Designing a minibinder against a Caenorhabditis T20D4.11-like protein

The surface covered by this binder had two main parts. One was the target's N-terminal stretch, an extended strand rich in leucine and other hydrophobic residues. The other was a neighbouring helical face, where leucines lay among charged and polar side chains. The target was a T20D4.11-like domain-containing protein from Caenorhabditis, and its partner was a minibinder of 84 residues.

Target sequence: MLLLILVSFLAHSCVGAPRNNDFGWGSNNGWYDWPNQSFGRDSSNCGVRRDACLKDQGNVLKRTESTNWKSWDAVQSFSSSCDSLQNCYSNMGCRANDWDVQAHKREMKTVCDRYLFMPMNFAECFQKLNSKNSQCWQNYIPVPHTSCSNLFGQDNCVKSDIVEVCGQSEWTRFRDNMIVLMTSMHPLCVFNTDL

Starting binder sequence: MREVFDKNGNKVLQVWIIQDEDGDVFVLISVFLNPKAPDYEELREKMVEFYEKVSEELTEKVEEGGDIEELEEILEELLEEFKS

Structure prediction before any mutation:
């Protein structure tokens, strides 16, 4: 049995959210949940559609760890799973326009685009880095699920490699992409944008 | 699916767990933060603590050979701690 714990950090603006009536505060000490919820299944028609899209989201997030980014066929398969997930949320029908569903859809679009950046938008530099195959680059894990440290390798060795092999402007593009991706996956990490 | 709301009716936490056909278990924790809220930093820290406890306790239970029902019991306990 393999356990995958996937975290999705979603930002929302209180300005855009429905204004709440003052219910539950005096009885819940500031928190509440809906009665009779379960962790897994919601058997209503709305719940079944939402659960199916959330399952697809889990599978996309699982694929971020297992995709061989050096294989074009694997990259295309990942890209197709991202498109399928976007279509799932767009065609959900019931609750498709709810703010939380739209937040999931928006977040996953960002995650997919930021992962696809490296093999697609950054392909020339990515190929050069793969050919050099430094110890830094071999060991590089861009979004570790257990830690937000070493976003650019030990002592920022990934920066040194990219500047040497591809130049400063390519480093800026890579840095900006990875900061956005890591912020989407681990919003509590603080990154120095002056690197 | 379990959903937690603040006193204003804003969703702050959503927890989903399912086992697929291969026997793999997915736990999706969705955290809803408002950077403009006055309690943003406090809520963010509570959510980090919740995630870290979930990761540690579920991993340990799986290594002991626990099933999905035991994982759900742990999630229920940790969710009640989050709300306390």
């Amino acid at each position: 049995m393999l356990l995958l714990i996937l975290v999705s950090f979603l930002a929302h603006s209180c300005v855009g959210a429905p204004r709440n009536n003052d219910f539950g505060w005096g009885s819940n000490n500031g928190w509440y949940d809906w009665p009779n919820q379960s962790f897994g299944r919601d058997s209503s028609n709305c719940g079944v559609r939402r659960d199916a899209c959330l399952k697809d989201q889990g599978n996309v997030l699982k694929r971020t760890e297992s995709t061989n980014w050096k294989s074009w066929d694997a990259v295309q398969s990942f890209s197709s799973s991202c498109d399928s997930l976007q279509n799932c949320y767009s065609n959900m029908g019931c609750r498709a326009n709810d703010w939380d569903v739209q937040a999931h859809k928006r977040e996953m679009k960002t995650v997919c685009d930021r992962y696809l950046f490296m093999p697609m938008n950054f392909a020339e530099c990515f190929q050069k880095l793969n050919s050099k195959n430094s110890q830094c680059w071999q060991n590089y894990i861009p979004v570790p699920h257990t830690s937000c440290s070493n976003l650019f390798g030990q002592d920022n060795c990934v920066k040194s490699d990219i500047v040497e092999v591809c130049g400063q402007s390519e480093w800026t593009r890579f840095r900006d992409n990875m900061i956005v991706l890591m912020t989407s996956m681990h919003p509590l990490c603080v990154f120095n944008t002056d690197l | 699916m379990r959903e937690v709301f603040d006193k204003n009716g804003n969703k702050v936490l959503q927890v989903w767990i399912i086992q697929d056909e291969d026997g793999d278990v997915f736990v999706l924790i969705s955290v809803f933060l408002n950077p403009k809220a006055p309690d943003y930093e406090e809520l963010r820290e509570k959510m980090v603590e919740f995630y870290e406890k979930v990761s540690e306790e579920l991993t340990e239970k799986v290594e002991e050979g626990g099933d999905i029902e035991e994982l759900e019991e742990i999630l229920e306990e940790l969710l009640e701690e989050f709300k306390s």

In the starting complex, the binder's third strand and the loop after it ran alongside target Leu2 to His12, joined to them by backbone hydrogen bonds. Its first and second strands reached the helical face, and its first helix rested against side chains of the target strand.

Nothing here was measured in a lab: all the structures were computed, and each effect was judged from the modelled interface. A script chose the changes, and each trial applied them to the best design so far, called the incumbent. All changes were to binder residues.

Trial 1. Val62Ala, in the binder's first helix, left predicted affinity about where it was. Valine had rested against target Met1 and Leu3, whereas the shorter alanine reached only Leu3. Elsewhere, binder Ile18 met target Lys55, and binder Asp22 formed a salt bridge with target Lys62. Either the contact at the tip of the target strand was worth little or these gains offset its loss. The starting design remained the incumbent.

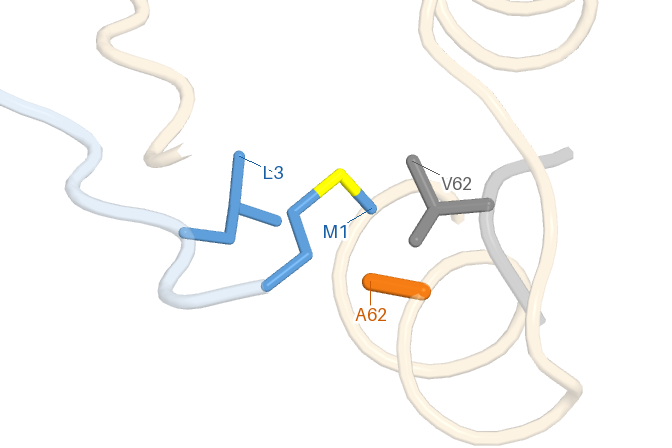
Val62Ala beside target Met1 and Leu3, with the old side chain in gray, the new one in orange and the target's residues in blue. The close-ups each come from a single predicted structure, whose polar contacts are dashed; only those that persist from model to model count as bonds in the text.

Trial 2. Glu3Val in the first strand and Asp20Gln in the second were together predicted to destabilize the complex. Glu3 had formed a salt bridge with target Arg50, although it also sat near the like charge of target Asp100, and Asp20 had just grazed target Lys62. The variant could not be placed reliably on the target, so its new contacts were unknown. Removing acids near basic target residues was a plausible cost, but neither change was tested alone. Both were dropped.

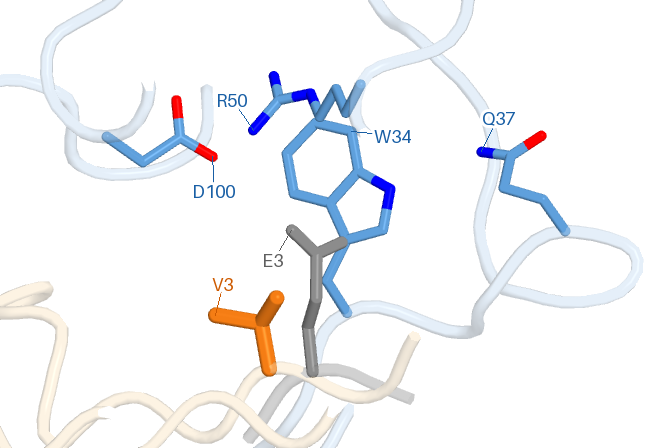
Glu3Val, shown with target Trp34, Gln37, Arg50 and Asp100.

Trial 3. With Lys7Arg in a loop and Leu79Phe in the second helix, predicted affinity was essentially unchanged. Lysine had brushed target Gly30, while arginine lay against target Ser27 and preserved the positive charge. Leu79 had no lasting partner on the target, and phenylalanine only skimmed target Asp33. Binder Lys46 also settled against target Trp31, but these peripheral contacts brought no evident advantage, and the incumbent stayed.

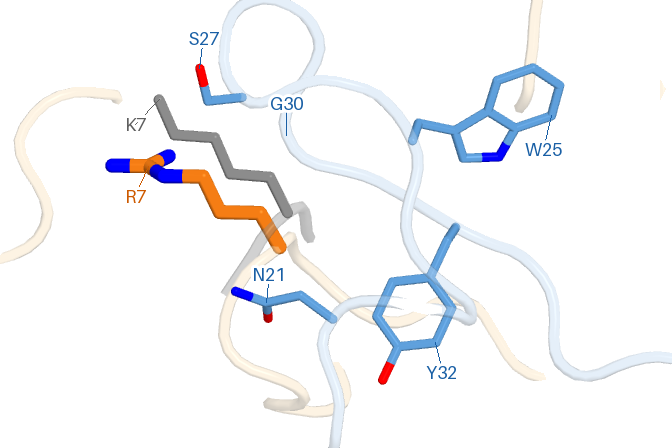
Lys7Arg among target Asn21, Trp25, Ser27, Gly30 and Tyr32.

Trial 4. Lys46Trp, in the first helix, was predicted neither to stabilize nor to destabilize the complex appreciably. A glancing contact with target Trp31 gave way to packing against target Trp25. Binder Ile18 and Asp22 picked up the same contacts as in trial 1, while binder Met1 lost target Leu54. Bringing aromatic rings together can bury useful surface, but here it apparently yielded no net gain, and the change was not kept.

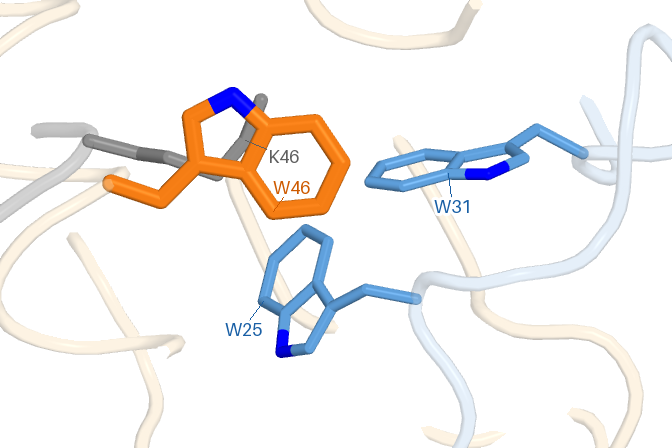
Lys46Trp next to target Trp25 and Trp31.

Trial 5. Phe5Arg in the first strand, combined with Arg44Val in the first helix, lowered predicted affinity. Phe5 had nestled against target Tyr32 and Trp34, with a backbone hydrogen bond to Tyr32, and Arg44 had leaned on target Leu188. The modelling gave no dependable arrangement for the variant. Exchanging a ring for a charge may have spoiled the aromatic cluster, though shortening residue 44 could also have contributed. The pair was set aside.

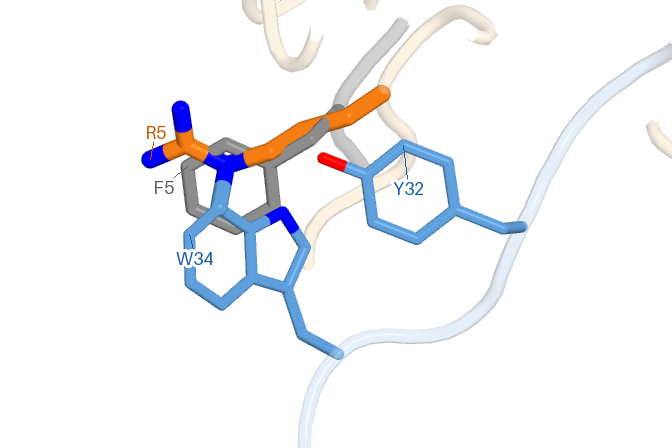
Phe5Arg with target Tyr32 and Trp34.

Trial 6. The loop change Asn8His made little difference to predicted affinity. Neither asparagine nor histidine held a consistent contact with the target, which suggested a position with little role in binding. Binder Met1 slipped off target Leu54 and binder Trp16 off target Lys55, without an apparent penalty. The starting design was retained.

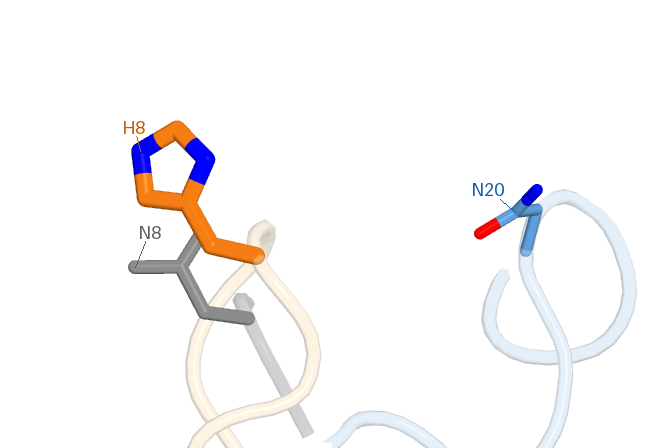
Asn8His, shown with target Asn20.

Trial 7. Lys7Met in the loop and Leu75Lys in the second helix were predicted to destabilize the complex. Lys7 had made only light contact with target Gly30, Leu75 had no regular target partner, and the variant's placement was too uncertain to interpret. The contacts therefore did not explain the result. A lysine in place of a helix leucine might have disturbed the binder's own packing, but that was conjecture. Neither change was carried forward.

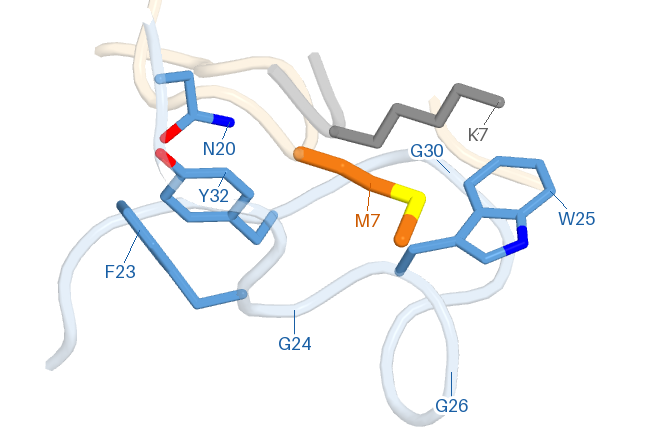
Lys7Met, with the variant laid onto the earlier design's pose, near target residues including Phe23, Trp25, Gly30 and Tyr32.

Trial 8. Trp16Phe and Ile18Tyr, both in the second strand, gave a much higher predicted affinity. Tryptophan had covered target Leu54 and Lys55, and the smaller phenylalanine kept both while also meeting target Asp51. Isoleucine had made no persistent contact, but tyrosine lay along target Lys55 and hydrogen-bonded to its backbone. Binder Asn34 also gained a contact with target His12. Aromatic rings probably suited this helix because they could cover the leucine and the hydrocarbon stem of the lysine, with tyrosine's hydroxyl adding a polar anchor. The credit could not be divided between the changes, and both entered the new incumbent.

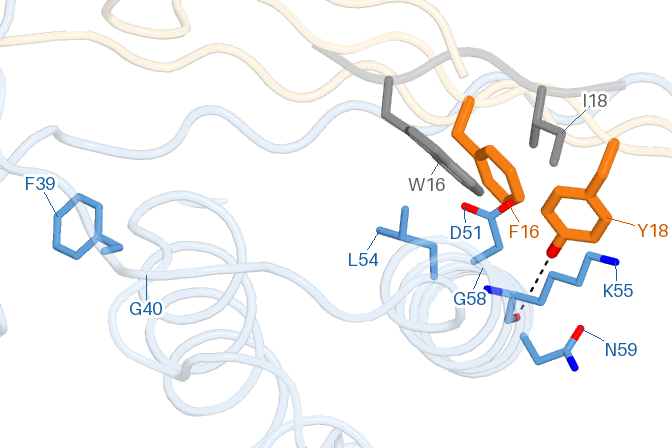
Trp16Phe and Ile18Tyr with target residues including Asp51, Leu54, Lys55, Gly58 and Asn59.

Trial 9. Val31Lys, in the third strand, brought predicted affinity below that of the new incumbent. The backbone hydrogen bonds to target Ser8 and Leu10 survived, as did packing against target Phe9, and lysine even reached target Val7. The likely trouble was chemical. Valine is hydrophobic and favors strands, whereas lysine brought a charge next to nonpolar side chains that could not compensate it. Valine stayed.

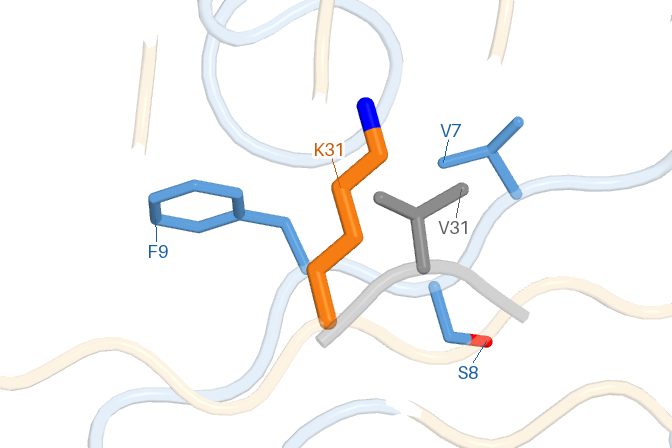
Val31Lys alongside target Val7, Ser8 and Phe9.

Trial 10. Leu28Ser in the third strand and Ala37Leu in a loop were predicted to destabilize the complex severely. In the incumbent, Leu28 sat against target Gly58, while serine made only faint contact with target Leu6, Gln57 and His104. The binder shifted, and its Tyr18 lost the hydrogen bond to the backbone of target Lys55. Residue 37 had no sustained target contact in either form, so lost hydrophobic bulk at position 28 was the likelier cause, though it was not isolated. Both changes were discarded.

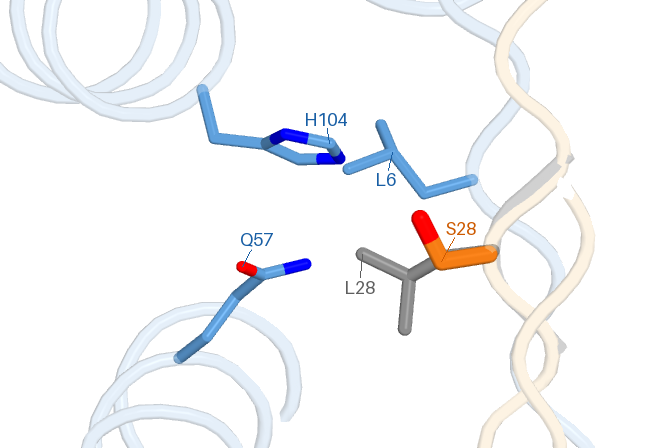
Leu28Ser, with the old binder laid onto the new pose, beside target Leu6, Gln57 and His104.

Trial 11. After Phe16Lys in the second strand and Val25Ile in the third, predicted affinity was far lower. Isoleucine reproduced valine's packing against target Met1 and Leu3 and its backbone bonds to target Leu2 and Leu4. Lysine formed a salt bridge with target Asp51 and still met Leu54, but no longer covered Lys55, whose backbone also lost its bond from binder Tyr18. This pattern pointed toward position 16, where a salt bridge seemed a poor substitute for the ring. The incumbent stood.

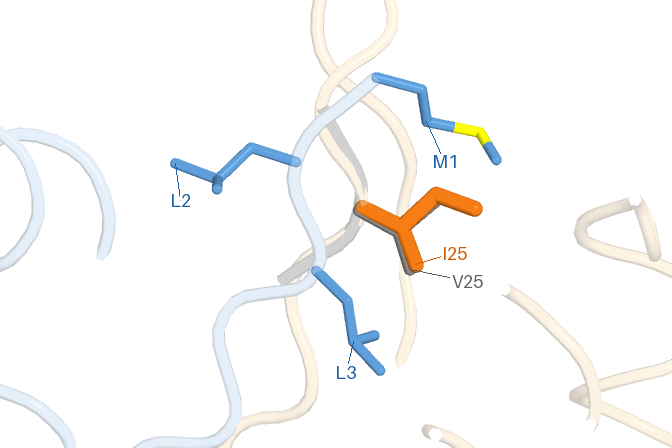
Val25Ile, with the old binder laid onto the new pose, next to target Met1, Leu2 and Leu3.

Trial 12. Pairing Lys7Leu in the loop with Asp20Thr in the second strand lowered predicted affinity. Position 7 had no stable target contact before or after. Threonine gave up aspartate's slight contact with target Lys62, and binder Asn34 stopped packing against target His12. As in trial 2, losing a negative charge near that lysine may have mattered, but such small contact differences offered only a weak explanation. The pair was not kept.

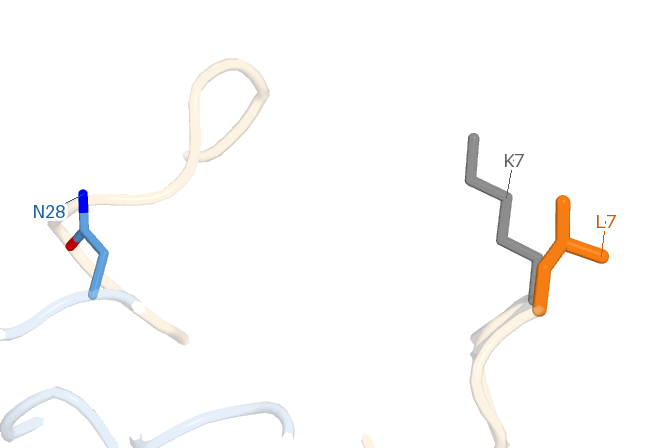
Lys7Leu, shown with target Asn28.

Trial 13. Met1Tyr at the binder's N-terminus and Leu28Trp in the third strand were predicted to destabilize the complex greatly. Tyrosine kept methionine's contact with target Arg50 and added Leu54. Tryptophan traded leucine's contact with target Gly58 for Leu6, Ser8, Leu61 and Met108, including a hydrogen bond to Ser8. Yet the binder moved, and its Phe16 came away from target Lys55. The bulky indole may have wedged the surfaces out of their earlier fit, although a cost from Met1Tyr could not be excluded. Neither was retained.

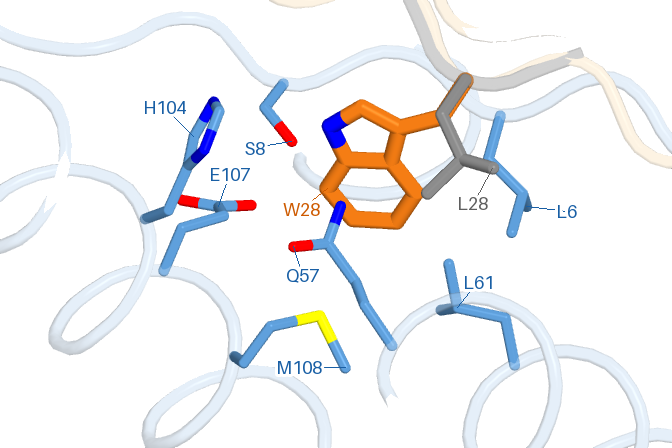
Leu28Trp, with the old binder laid onto the new pose, among target residues including Leu6, Ser8, Leu61 and Met108.

Trial 14. Phe26Ile, in the third strand, was predicted to stabilize the complex. Phenylalanine had spanned target Leu4 on the strand and Gly58 and Lys62 on the helix, while isoleucine kept only Leu4. The binder resettled, and its Tyr18 gained hydrogen bonds to the backbone and side chain of target Asn59. The smaller, strand-favoring side chain probably gave the target helix room to sit more comfortably against that tyrosine. Phe26Ile joined Trp16Phe and Ile18Tyr in the incumbent.

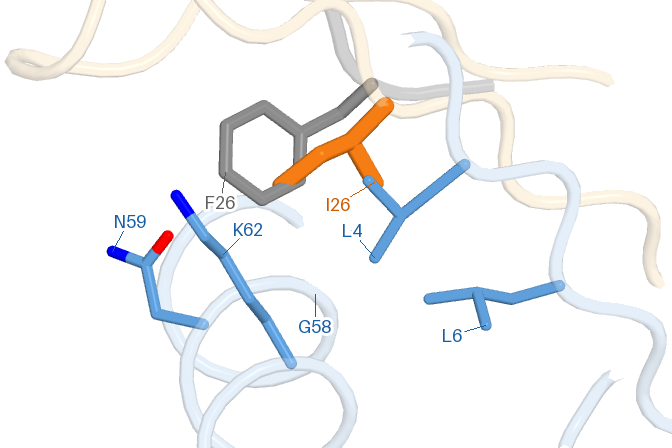
Phe26Ile with target Leu4, Leu6, Gly58, Asn59 and Lys62.

Trial 15. Asn34Arg, in the loop after the third strand, left predicted affinity roughly level. Arginine still lay against target His12, but the backbone hydrogen bond from position 34 to that histidine disappeared. The binder also shifted, taking its Lys11 away from the like charge of target Arg95. A lost bond and a relieved repulsion may have cancelled out, and the incumbent kept its asparagine.

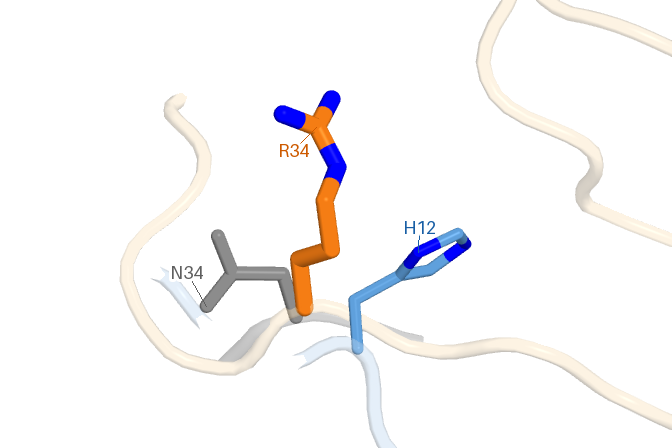
Asn34Arg, with the old binder laid onto the new pose, beside target His12.

Trial 16. Tyr18Ile in the second strand and Pro35Asp in a loop resulted in lower predicted affinity. Isoleucine still touched target Lys55, but lacked tyrosine's contact with Gly58 and its hydrogen bonds to Lys55 and Asn59. Aspartate merely brushed target His12, where proline had made no firm contact. As the binder moved, its Glu21 formed a salt bridge with target Lys55, its Lys83 met target Trp31, and its Lys11 left target Arg95. These apparently failed to make up for the tyrosine, although removing proline could also have loosened the loop. Both changes were dropped.

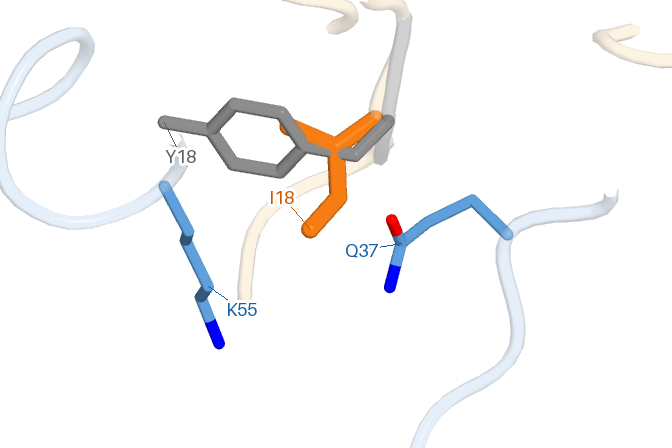
Tyr18Ile, with the old binder laid onto the new pose, near target Gln37 and Lys55.

Trial 17. Leu58Phe, in the first helix, had no clear effect on predicted affinity. Leucine and phenylalanine alike only grazed target Leu3, so the larger ring seemed to find nothing more to cover. Binder Met1 gained a contact with target Leu54, while binder Val62 lost its contact with target Met1. The incumbent was unchanged.

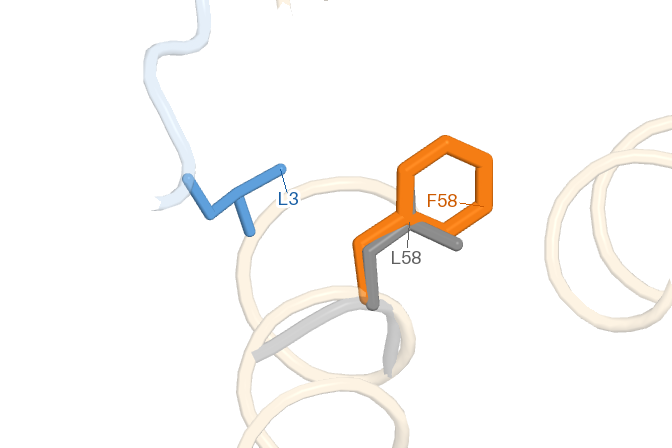
Leu58Phe next to target Leu3.

The best design overall was the one from trial 14, carrying Trp16Phe, Ile18Tyr and Phe26Ile. Its predicted affinity was far higher than that of the start, and its interface was modelled with confidence.

Final binder sequence: MREVFDKNGNKVLQVFIYQDEDGDVIVLISVFLNPKAPDYEELREKMVEFYEKVSEELTEKVEEGGDIEELEEILEELLEEFKS

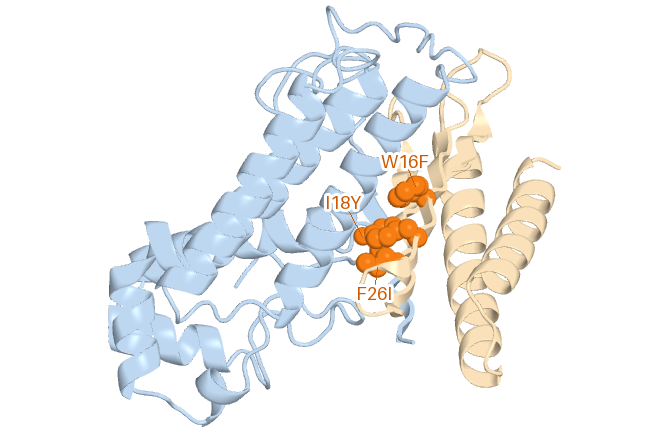
The whole final complex, with the target in pale blue, the binder in pale orange and the side chains that differ from the start as orange spheres.

Against this target, the predictions favored a binder that paired with the N-terminal strand while fitting closely to the neighbouring helix. Binder Val25, Val27, Ile29 and Val31 carried the backbone pairing, and at position 31 hydrophobic valine was preferred to lysine. On the helix, the favored combination was binder Phe16 over target Asp51, Leu54 and Lys55, with binder Tyr18 supplying both a ring and hydrogen bonds at target Lys55 and Asn59. Between strand and helix, medium-sized aliphatic side chains fared best. Isoleucine outperformed phenylalanine at binder position 26, and designs with serine or tryptophan in place of Leu28 had far lower predicted affinity, although each carried a second change.

Around this core, the favored design kept acids opposite basic residues: binder Glu3 by target Arg50, and binder Asp20, Asp22 and Asp24 by target Lys62. The predictions argued against lysine at binder position 31 and, less directly because those changes came in pairs, against losing the rings at 16 and 18 or the acids at 3 and 20. They gave no reward for adding aromatic bulk at the edges of the interface, and they favored side chains that fitted together at its centre over ones that simply touched more of the target.